The surface that the binder covers on this target, a DUF2284 domain-containing protein from Bacillota, is assembled from several separate stretches of chain. It includes a cysteine-containing helix and the loop after it, a second helix bearing tryptophan, methionine and charged side chains, and strands rich in aromatic residues.

Target sequence: MLIEKIINMVDECGFDEHMEIETKDIIFTDDVIGQCLKCPNSGKNYACPPFSGDLEANKSRVLKYSNAMIVNKIMAMPDTREGWENQMKESRARISRLRKELKELPVEVRTGGGCDLCPKCAVLTNEPCRHPEQIRYSMEGSGMDICAMALKLGMTYNAGERGLGYFYMILY

The binder is a 74-residue minibinder, and its starting sequence is: MSSQDKAEKLEYILYLLEKAGEKDKAEKVRDLIEKIRAGEYEPTDEEFDQLLKVAKVIMKENPIISGRIMMSIL

Predicted starting complex, target first:
Amino acid sequence: MLIEKIINMVDECGFDEHMEIETKDIIFTDDVIGQCLKCPNSGKNYACPPFSGDLEANKSRVLKYSNAMIVNKIMAMPDTREGWENQMKESRARISRLRKELKELPVEVRTGGGCDLCPKCAVLTNEPCRHPEQIRYSMEGSGMDICAMALKLGMTYNAGERGLGYFYMILY
Amino acid sequence: MSSQDKAEKLEYILYLLEKAGEKDKAEKVRDLIEKIRAGEYEPTDEEFDQLLKVAKVIMKENPIISGRIMMSIL
Repeated sequence: MLIEKIINMVDECGFDEHMEIETKDIIFTDDVIGQCLKCPNSGKNYACPPFSGDLEANKSRVLKYSNAMIVNKIMAMPDTREGWENQMKESRARISRLRKELKELPVEVRTGGGCDLCPKCAVLTNEPCRHPEQIRYSMEGSGMDICAMALKLGMTYNAGERGLGYFYMILY
Repeated sequence: MSSQDKAEKLEYILYLLEKAGEKDKAEKVRDLIEKIRAGEYEPTDEEFDQLLKVAKVIMKENPIISGRIMMSIL
């Protein structure tokens, strides 16, 4: 019932693939968190390292849910900056629609970017998070090895010339 | 987009190349970033778009990179 509603909304929002696992089967590694600490965006958002906490803190937030749906949109790689910006806007719109369609369900949607709840994260002005109970944590910022999971599940992670998988997760 | 903003976007490409183990290509991108930050090179928007096309070719040749990381580039 709940999973069927989620699948229907994922399909309606135009995602290409979805696979379901139990949250206990999510692959968490310190290596992924370590890579996110080296990312140029580290420190610019409360959902990113170091503010997101260590691996155990991230596991604890995720394991409040029993199930995860890994969702994929395959998008061709644009040739221009404008193409990449348009693709990012399209992706944000798709996720915004998904969040709206799922808002009445007991689920959490995770994306690849930092928290987008506020137009500007309070961390940028050295202020406490304005919505600490609603931080939108990312998958890789939480230590999830999405590439390893996608490969294990047979999902389309990298399609070469056809493009790349843009992965999201729904915890339920 | 300022030259500094373009350098920041290239830092994401550098990060992806380093993650993919592309040391020679990463060094070339690092040198380019240094020239931009030093004011020795000011790419136009069109020249920057050509740099992104090169990055796309590199990414096509090295299909290891997370789609989430690609979204962070822009």

All structures and binding effects described here are inferred by computation, and none has been observed in an experiment. In each step a script edits the incumbent, meaning the best design so far, and the variant is compared with it.

Step 1 is P63R, in the binder loop between helices 3 and 4. The predicted effect on binding is essentially none. Exchanging a rigid proline for a flexible, charged arginine leaves the binder as it begins, without a reliable placement on the target, so there are no contacts to interpret. The starting design remains the incumbent.

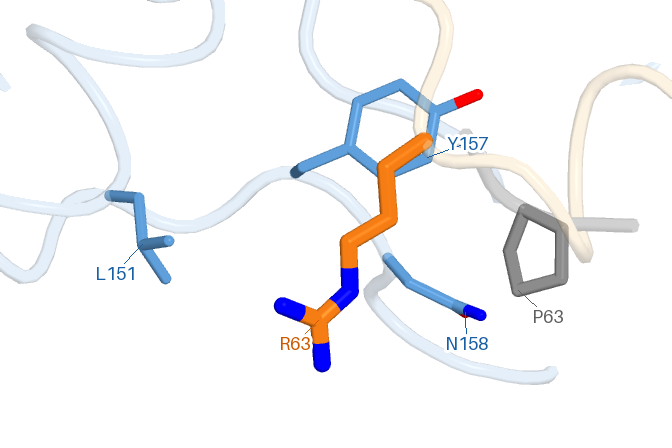
P63R beside target Leu151, Tyr157 and Asn158, with the old side chain in gray, the new one in orange and target residues in blue, as in all the close-ups. Throughout, dashed lines are the polar contacts of just the one model drawn; the description keeps to bonds found in a majority of the models.

Step 2 is K19L, in binder helix 1. It would seem that this edit leaves predicted affinity much higher. The binder now has a credible pose, with Leu19 resting against the target's Gln35. Leucine can cover the nonpolar part of a glutamine without bringing a charge into the contact, and it also favors helices. Either property may help, although we have no dependable earlier pose for comparison. K19L is carried forward.

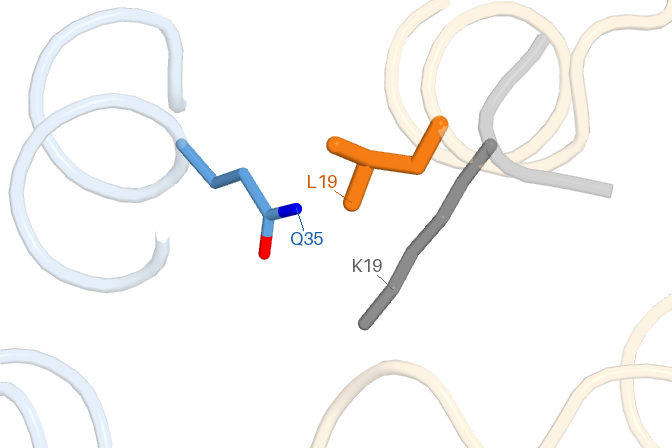
K19L and the target's Gln35.

Step 3 is M71E+L74F, in helix 4 and at the binder's C-terminal tip. In this variant, the modelled bond with the target is stronger than in the incumbent. Met71 lies against target Gln87, Met88 and Tyr166, whereas Glu71 keeps the Met88 contact and hydrogen-bonds to Tyr168. Leu74 only grazes target Arg81, Trp84 and Glu85. The broader Phe74 settles onto all of them and onto Met88, while its backbone hydrogen-bonds to Arg92.

Elsewhere, binder Tyr12 gains a hydrogen bond to target Asn41, and binder Asp49 reaches target Thr80 and the backbone of Arg81. A carboxylate suits a tyrosine hydroxyl, and an aromatic ring suits a tryptophan and methionine patch, so either edit could be responsible. Both are kept.

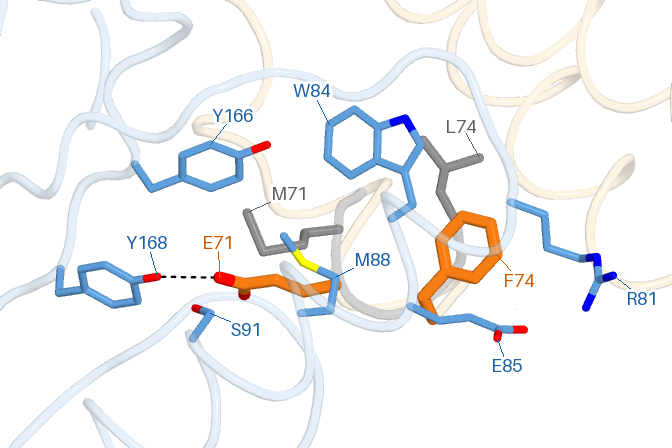
M71E+L74F, with the old binder laid onto the new pose, among target Arg81, Trp84, Glu85, Met88, Ser91, Tyr166 and Tyr168.

Step 4 is Y12M+F48D, in helices 1 and 3. Set against the incumbent, its predicted binding is inferior. Met12 touches target Cys39 and Pro40, but loses the packing and hydrogen bond that Tyr12 makes with Asn41. Asp48 adds a salt bridge to target Arg81, where Phe48 offers packing alone. An exposed salt bridge competes with water and may not repay the removal of aromatic surface. Neither edit is kept.

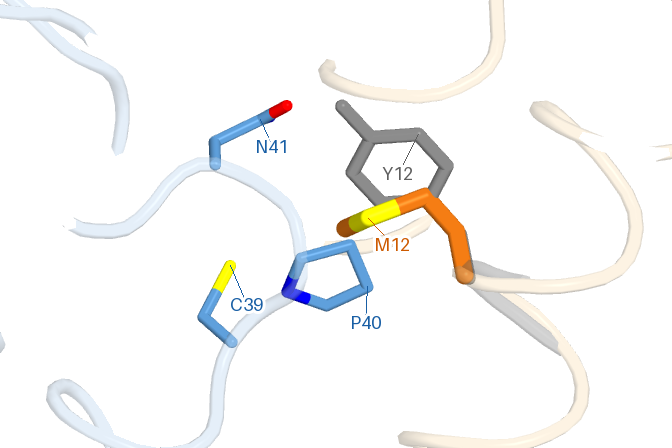
Y12M beside target Cys39, Pro40 and Asn41.

Step 5 is Y15A+M70W, in helices 1 and 4. With these edits, the binder's predicted hold on the target loosens. Tyr15 spreads across target Gln35, Lys38, Cys39 and Pro40 and hydrogen-bonds to the Gln35 backbone. Alanine has no hydroxyl and scarcely reaches this surface. Trp70 meets target Trp84 just as Met70 does, finding no new partner. The missing tyrosine is the likelier cause, though the pairing leaves that unproven. The incumbent stays.

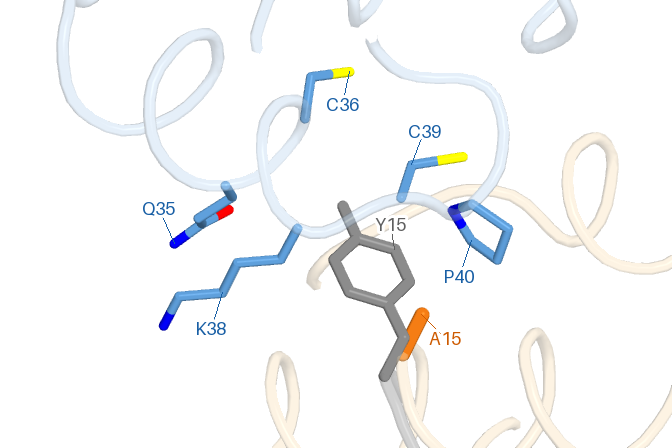
Y15A with target Gln35, Cys36, Lys38, Cys39 and Pro40.

Step 6 is K56R+R68N, in helices 3 and 4. The predicted direction for binding is sharply upward. Lys56 already packs against target Met77, hydrogen-bonds to its backbone and forms a salt bridge with Asp79. Arg56 preserves all this, and its wider guanidinium group also reaches the backbone of Pro78. Arg68 lies against target Gly112 and Glu140, whereas the shorter Asn68 rests on Tyr166 and hydrogen-bonds to the backbone of Phe167. A small amide is well suited to pairing with a strand's main chain.

Binder Asp45 and Asp49 now pack against target Arg81, with Asp45 gaining a salt bridge. Meanwhile binder Tyr12 leaves target Asn41, and Asp49 leaves Thr80. We cannot divide the credit between the edits, and both enter the incumbent.

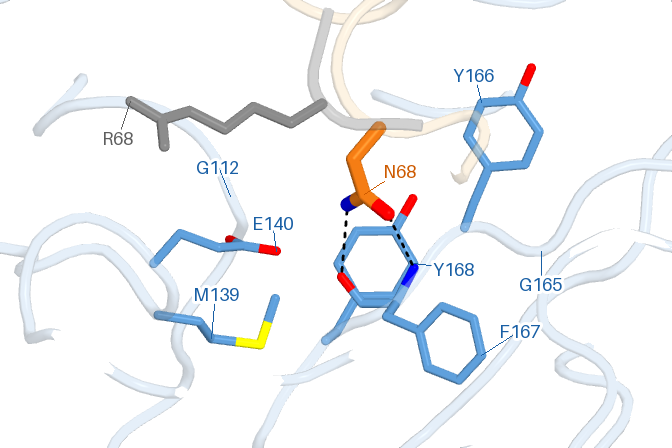
R68N among target Gly112, Met139, Glu140, Gly165, Tyr166, Phe167 and Tyr168.

Step 7 is L19V+F74L, in helix 1 and at the C-terminus. It would seem that the pair leaves computed affinity lower. The shorter Val19 only brushes target Gln35. Leu74 retains target Trp84, Glu85 and the backbone bond to Arg92, but no longer covers Arg81 or Met88. Binder Met1 and Lys60 also lose packing, and a new salt bridge from binder Glu11 to target Lys44 apparently does not compensate. Both edits shrink a hydrophobic contact, and neither is kept.

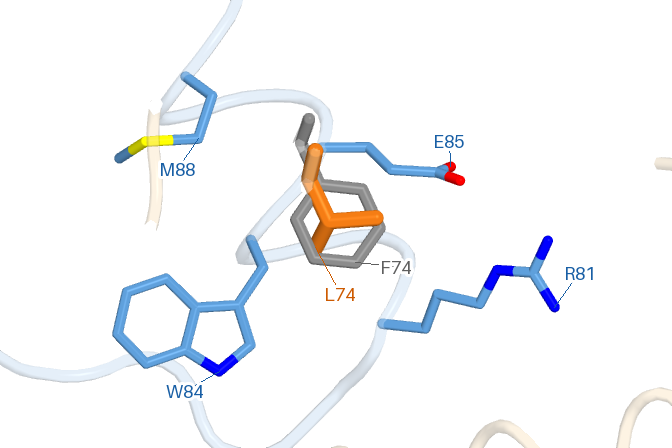
F74L against target Arg81, Trp84, Glu85 and Met88.

Step 8 is M59Q+F74L, in helix 3 and at the C-terminus. In this variant, the predicted bond with the target is far weaker than in the incumbent. Met59 fits among target Met77, Trp84 and Leu164. Glutamine, similar in length but polar, keeps only Leu164 and the backbone hydrogen bond to Asn158, while binder Met70 picks up Met77 and Leu164. Leu74 again loses target Arg81 and Met88, and this time the Arg92 bond too. Since F74L is shared with step 7, the larger drop suggests that this hydrophobic cluster tolerates an amide poorly. The variant is discarded.

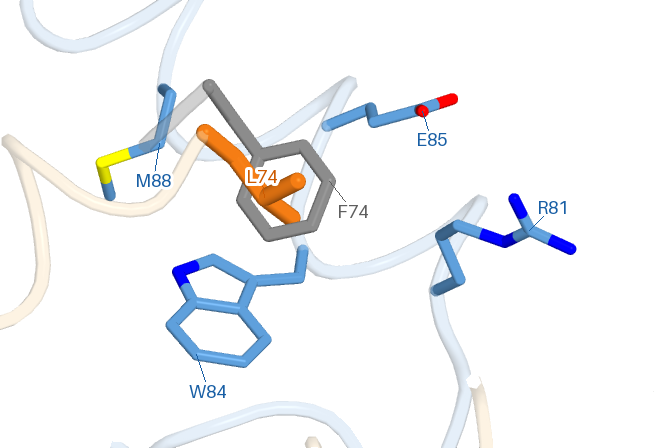
F74L with the target's Arg81, Trp84, Glu85 and Met88.

Step 9 is K53Q+P63R, in helix 3 and the following loop. Compared with the incumbent, its modelled binding is about the same. Lys53 hardly meets target Asp79, while Gln53 hydrogen-bonds to that residue's backbone. Arg63, like proline, only skims target Tyr157 and Asn158. The salt bridge from binder Glu11 to target Lys44 appears again. Both edited positions seem peripheral, and extra polar contacts at the rim need not bring a gain. The incumbent is unchanged.

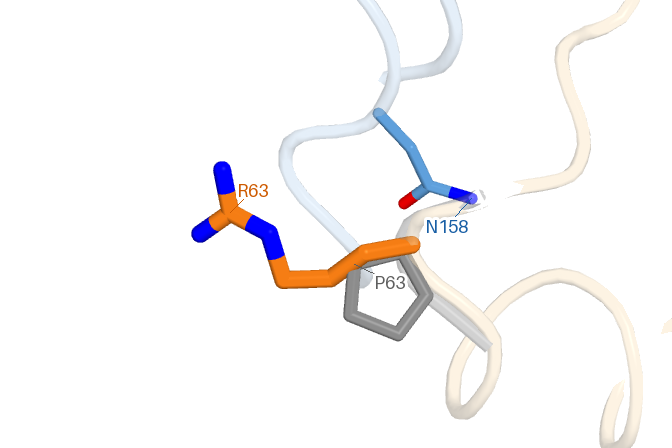
P63R next to the target's Asn158.

Step 10 is D49W+P63W, again in helix 3 and the following loop. With these edits, the predicted hold loosens greatly. Asp49 packs against target Arg81 and forms a salt bridge with it, while Pro63 makes only glancing contact. With tryptophan at both positions, the binder can no longer be placed reliably. Lost charge pairing and added bulk are plausible causes, but no contacts are available to decide between them. Both edits are dropped.

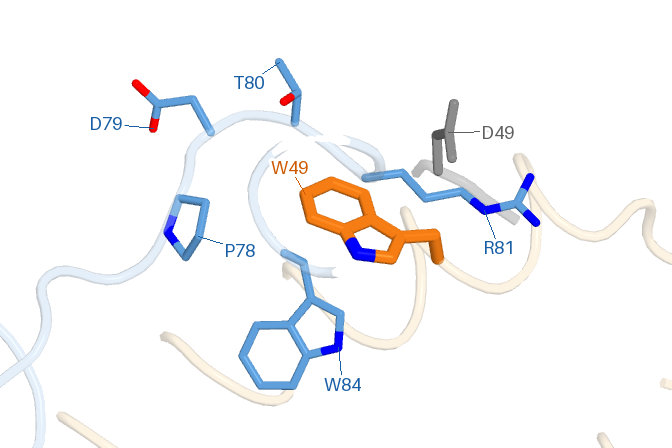
D49W near target Pro78, Asp79, Thr80, Arg81 and Trp84.

Step 11 is E11Q+F74R, in helix 1 and at the C-terminus. The computed direction for binding is steeply downward. Gln11 touches target Pro40 as Glu11 does. Arg74, however, abandons the patch around target Trp84 and ends up loosely beside Gly114 and Asp116. Binder Asp45 also loses target Arg81, and binder Leu52 loses Trp84. A positive side chain probably fits poorly in a partly hydrophobic site flanked by the target's Arg81 and Arg92. The incumbent stays.

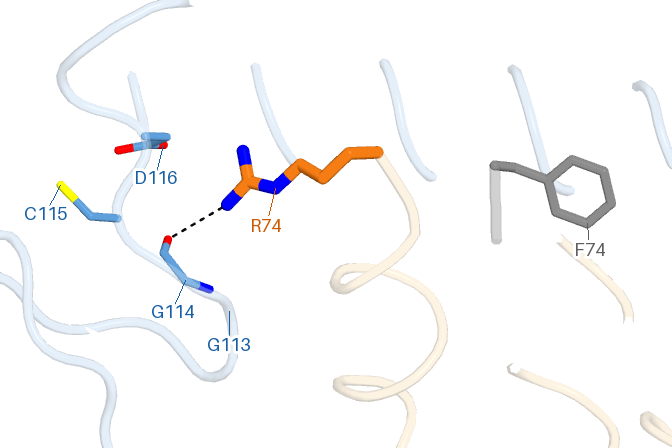
F74R, with the old binder laid onto the new pose, near target Gly113, Gly114, Cys115 and Asp116.

Step 12 is I64L+G67W, in the loop before helix 4 and in that helix. It would seem that the pair leaves predicted affinity much lower. Leu64 packs more fully against target Tyr157 than Ile64 does, and Trp67 contacts Tyr166. But the main-chain hydrogen bond between binder Gly67 and target Gly165 disappears, as does the bond from the backbone of binder Met59 to target Asn158. Glycine lets backbones approach closely, and a large ring probably wedges them apart. Neither edit is kept.

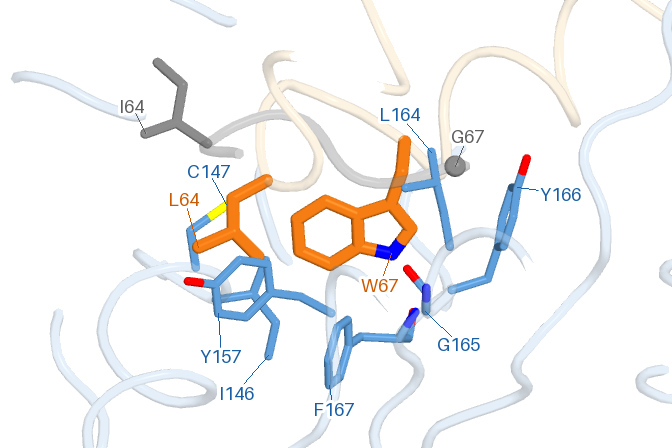
I64L+G67W among target Ile146, Cys147, Tyr157, Leu164, Gly165, Tyr166 and Phe167.

Step 13 is Y12K, in helix 1. In this variant, the modelled bond with the target is weaker than in the incumbent. Both side chains pack against target Pro40, so the contacts do not explain the difference. A flat ring may simply cover proline better than a flexible, charged chain does, which would also fit step 4. Tyr12 stays.

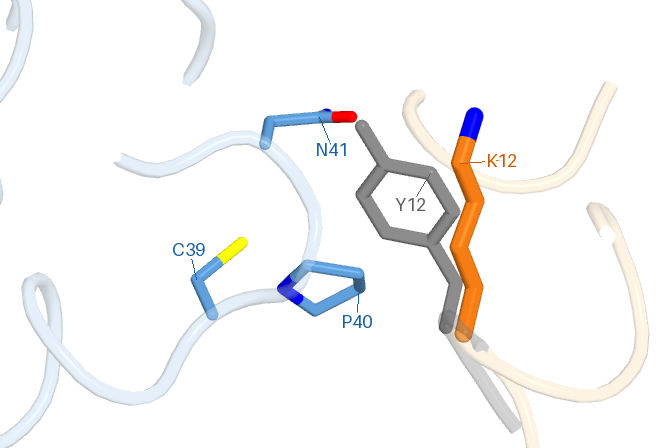
Y12K beside target Cys39, Pro40 and Asn41.

Step 14 is N68L, in helix 4. Set against the incumbent, its predicted binding is far inferior. Leucine is close to asparagine in size, but its side chain cannot hydrogen-bond to the backbone of target Phe167. It leaves Tyr166 for Gly112 and Glu140, the target residues that Arg68 contacts before step 6, and nearby backbone bonds rearrange. Because this edit stands alone, it shows that position 68 matters, probably through the amide's fit to the strand. Asn68 is retained.

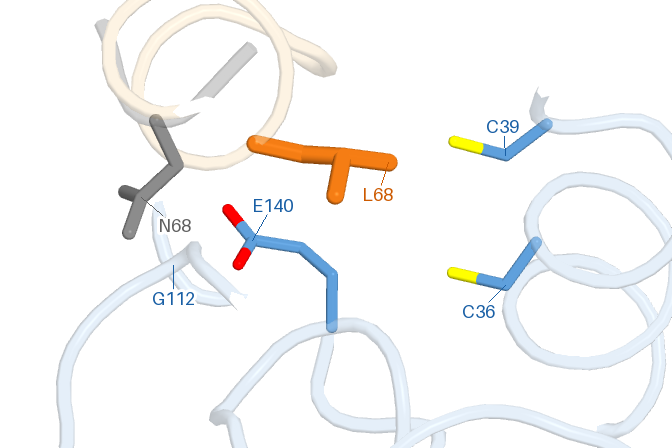
N68L, with the old binder laid onto the new pose, near target Cys36, Cys39, Gly112 and Glu140.

Step 15 is G67F+F74R, in helix 4 and at the C-terminus. With these edits, the expected hold on the target loosens greatly. Phe67 packs against target Met88 and Tyr166 but forfeits the main-chain bond to Gly165. Arg74 stays on target Trp84, Glu85 and Met88 this time, with its charge close to that of Arg92. The pose shifts, and binder Phe48, Leu52 and Met59 each lose packing. Crowding and repulsion may both contribute, and the variant is discarded.

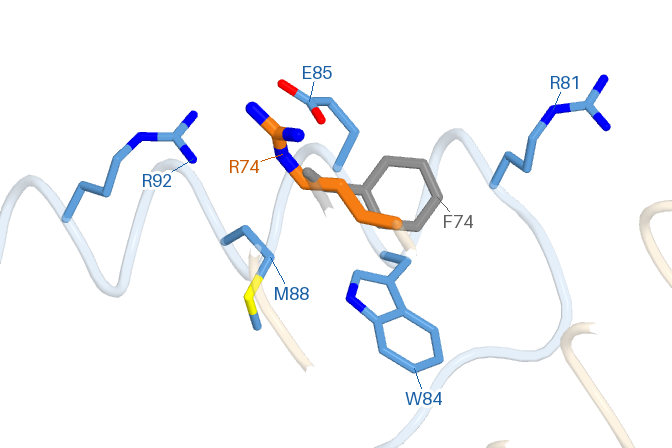
F74R with target Arg81, Trp84, Glu85, Met88 and Arg92.

Step 16 is E11Y+P63L, in helix 1 and the loop after helix 3. The predicted direction for binding is downward. Tyr11 keeps the contact with target Pro40, and Leu63 packs against target Asn158, which proline only skims. The contacts give no clear reason for the decline. Binder Tyr12 even regains its hydrogen bond to target Asn41, as it does in steps 11, 12 and 14, so that bond is a poor guide to the outcome. The incumbent stays.

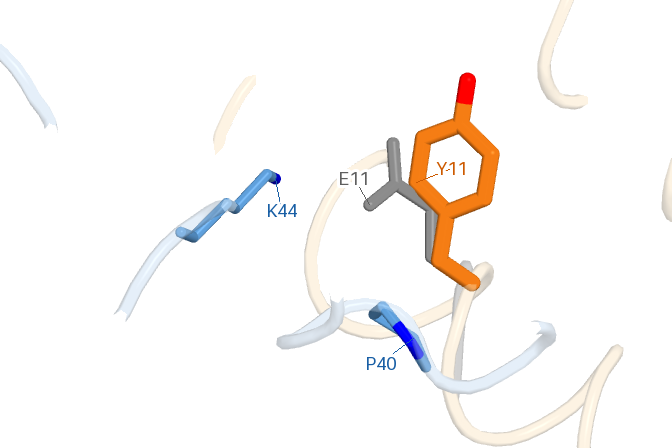
E11Y beside target Pro40 and Lys44.

Step 17 is Y12N+D49Q, in helices 1 and 3. It would seem that the pair leaves computed affinity much lower. Asn12 scarcely reaches target Pro40, and the neutral Gln49 gives up the salt bridge and most of the contact with target Arg81. Binder Asp45 and Phe48 also lose their packing on Arg81, and Leu52 leaves target Trp84. This suggests that Asp49 helps seat helix 3, although the lost tyrosine may share the blame. Neither edit is kept.

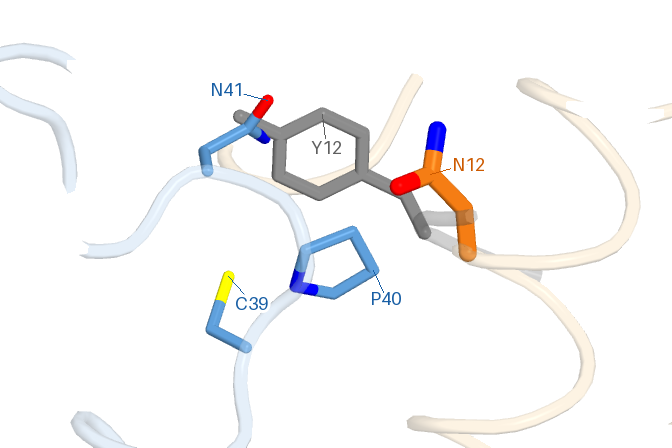
Y12N beside target Cys39, Pro40 and Asn41.

The best design overall is therefore the one from step 6, carrying K19L+K56R+R68N+M71E+L74F. It is predicted to bind far better than the starting design, and its interface is modelled with confidence.

Final sequence: MSSQDKAEKLEYILYLLELAGEKDKAEKVRDLIEKIRAGEYEPTDEEFDQLLKVARVIMKENPIISGNIMESIF

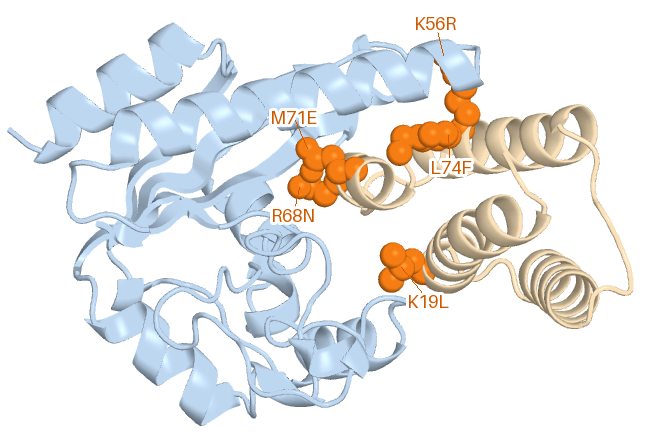
The whole final complex, with the target in pale blue, the binder in pale orange and side chains that differ from the start as orange spheres.

What does this target want from a binder? Around the target's Trp84, the predictions favor hydrophobic packing from binder Leu52, Met59, Met70 and Phe74. On the nearby target loop, they favor binder Arg56 pairing with Asp79 and the backbone, while the acidic Asp45 and Asp49 on the binder meet target Arg81. Along the target's strands, they favor a close, polar fit: Gly67 against Gly165, Asn68 against the backbone of Phe167, and Glu71 bonded to Tyr168 and Ser91. Over the target's stretch from Gln35 to Pro40, they favor the rings of binder Tyr12 and Tyr15, together with Leu19.

The predictions disfavor bulk at binder position 67, leucine at 68, a polar residue at 59, a smaller or positive side chain at 74, and loss of the acid at 49 or the rings at 12 and 15. Of these cautions, only those for positions 12 and 68 are supported by single edits, and the rest are inferred from pairs.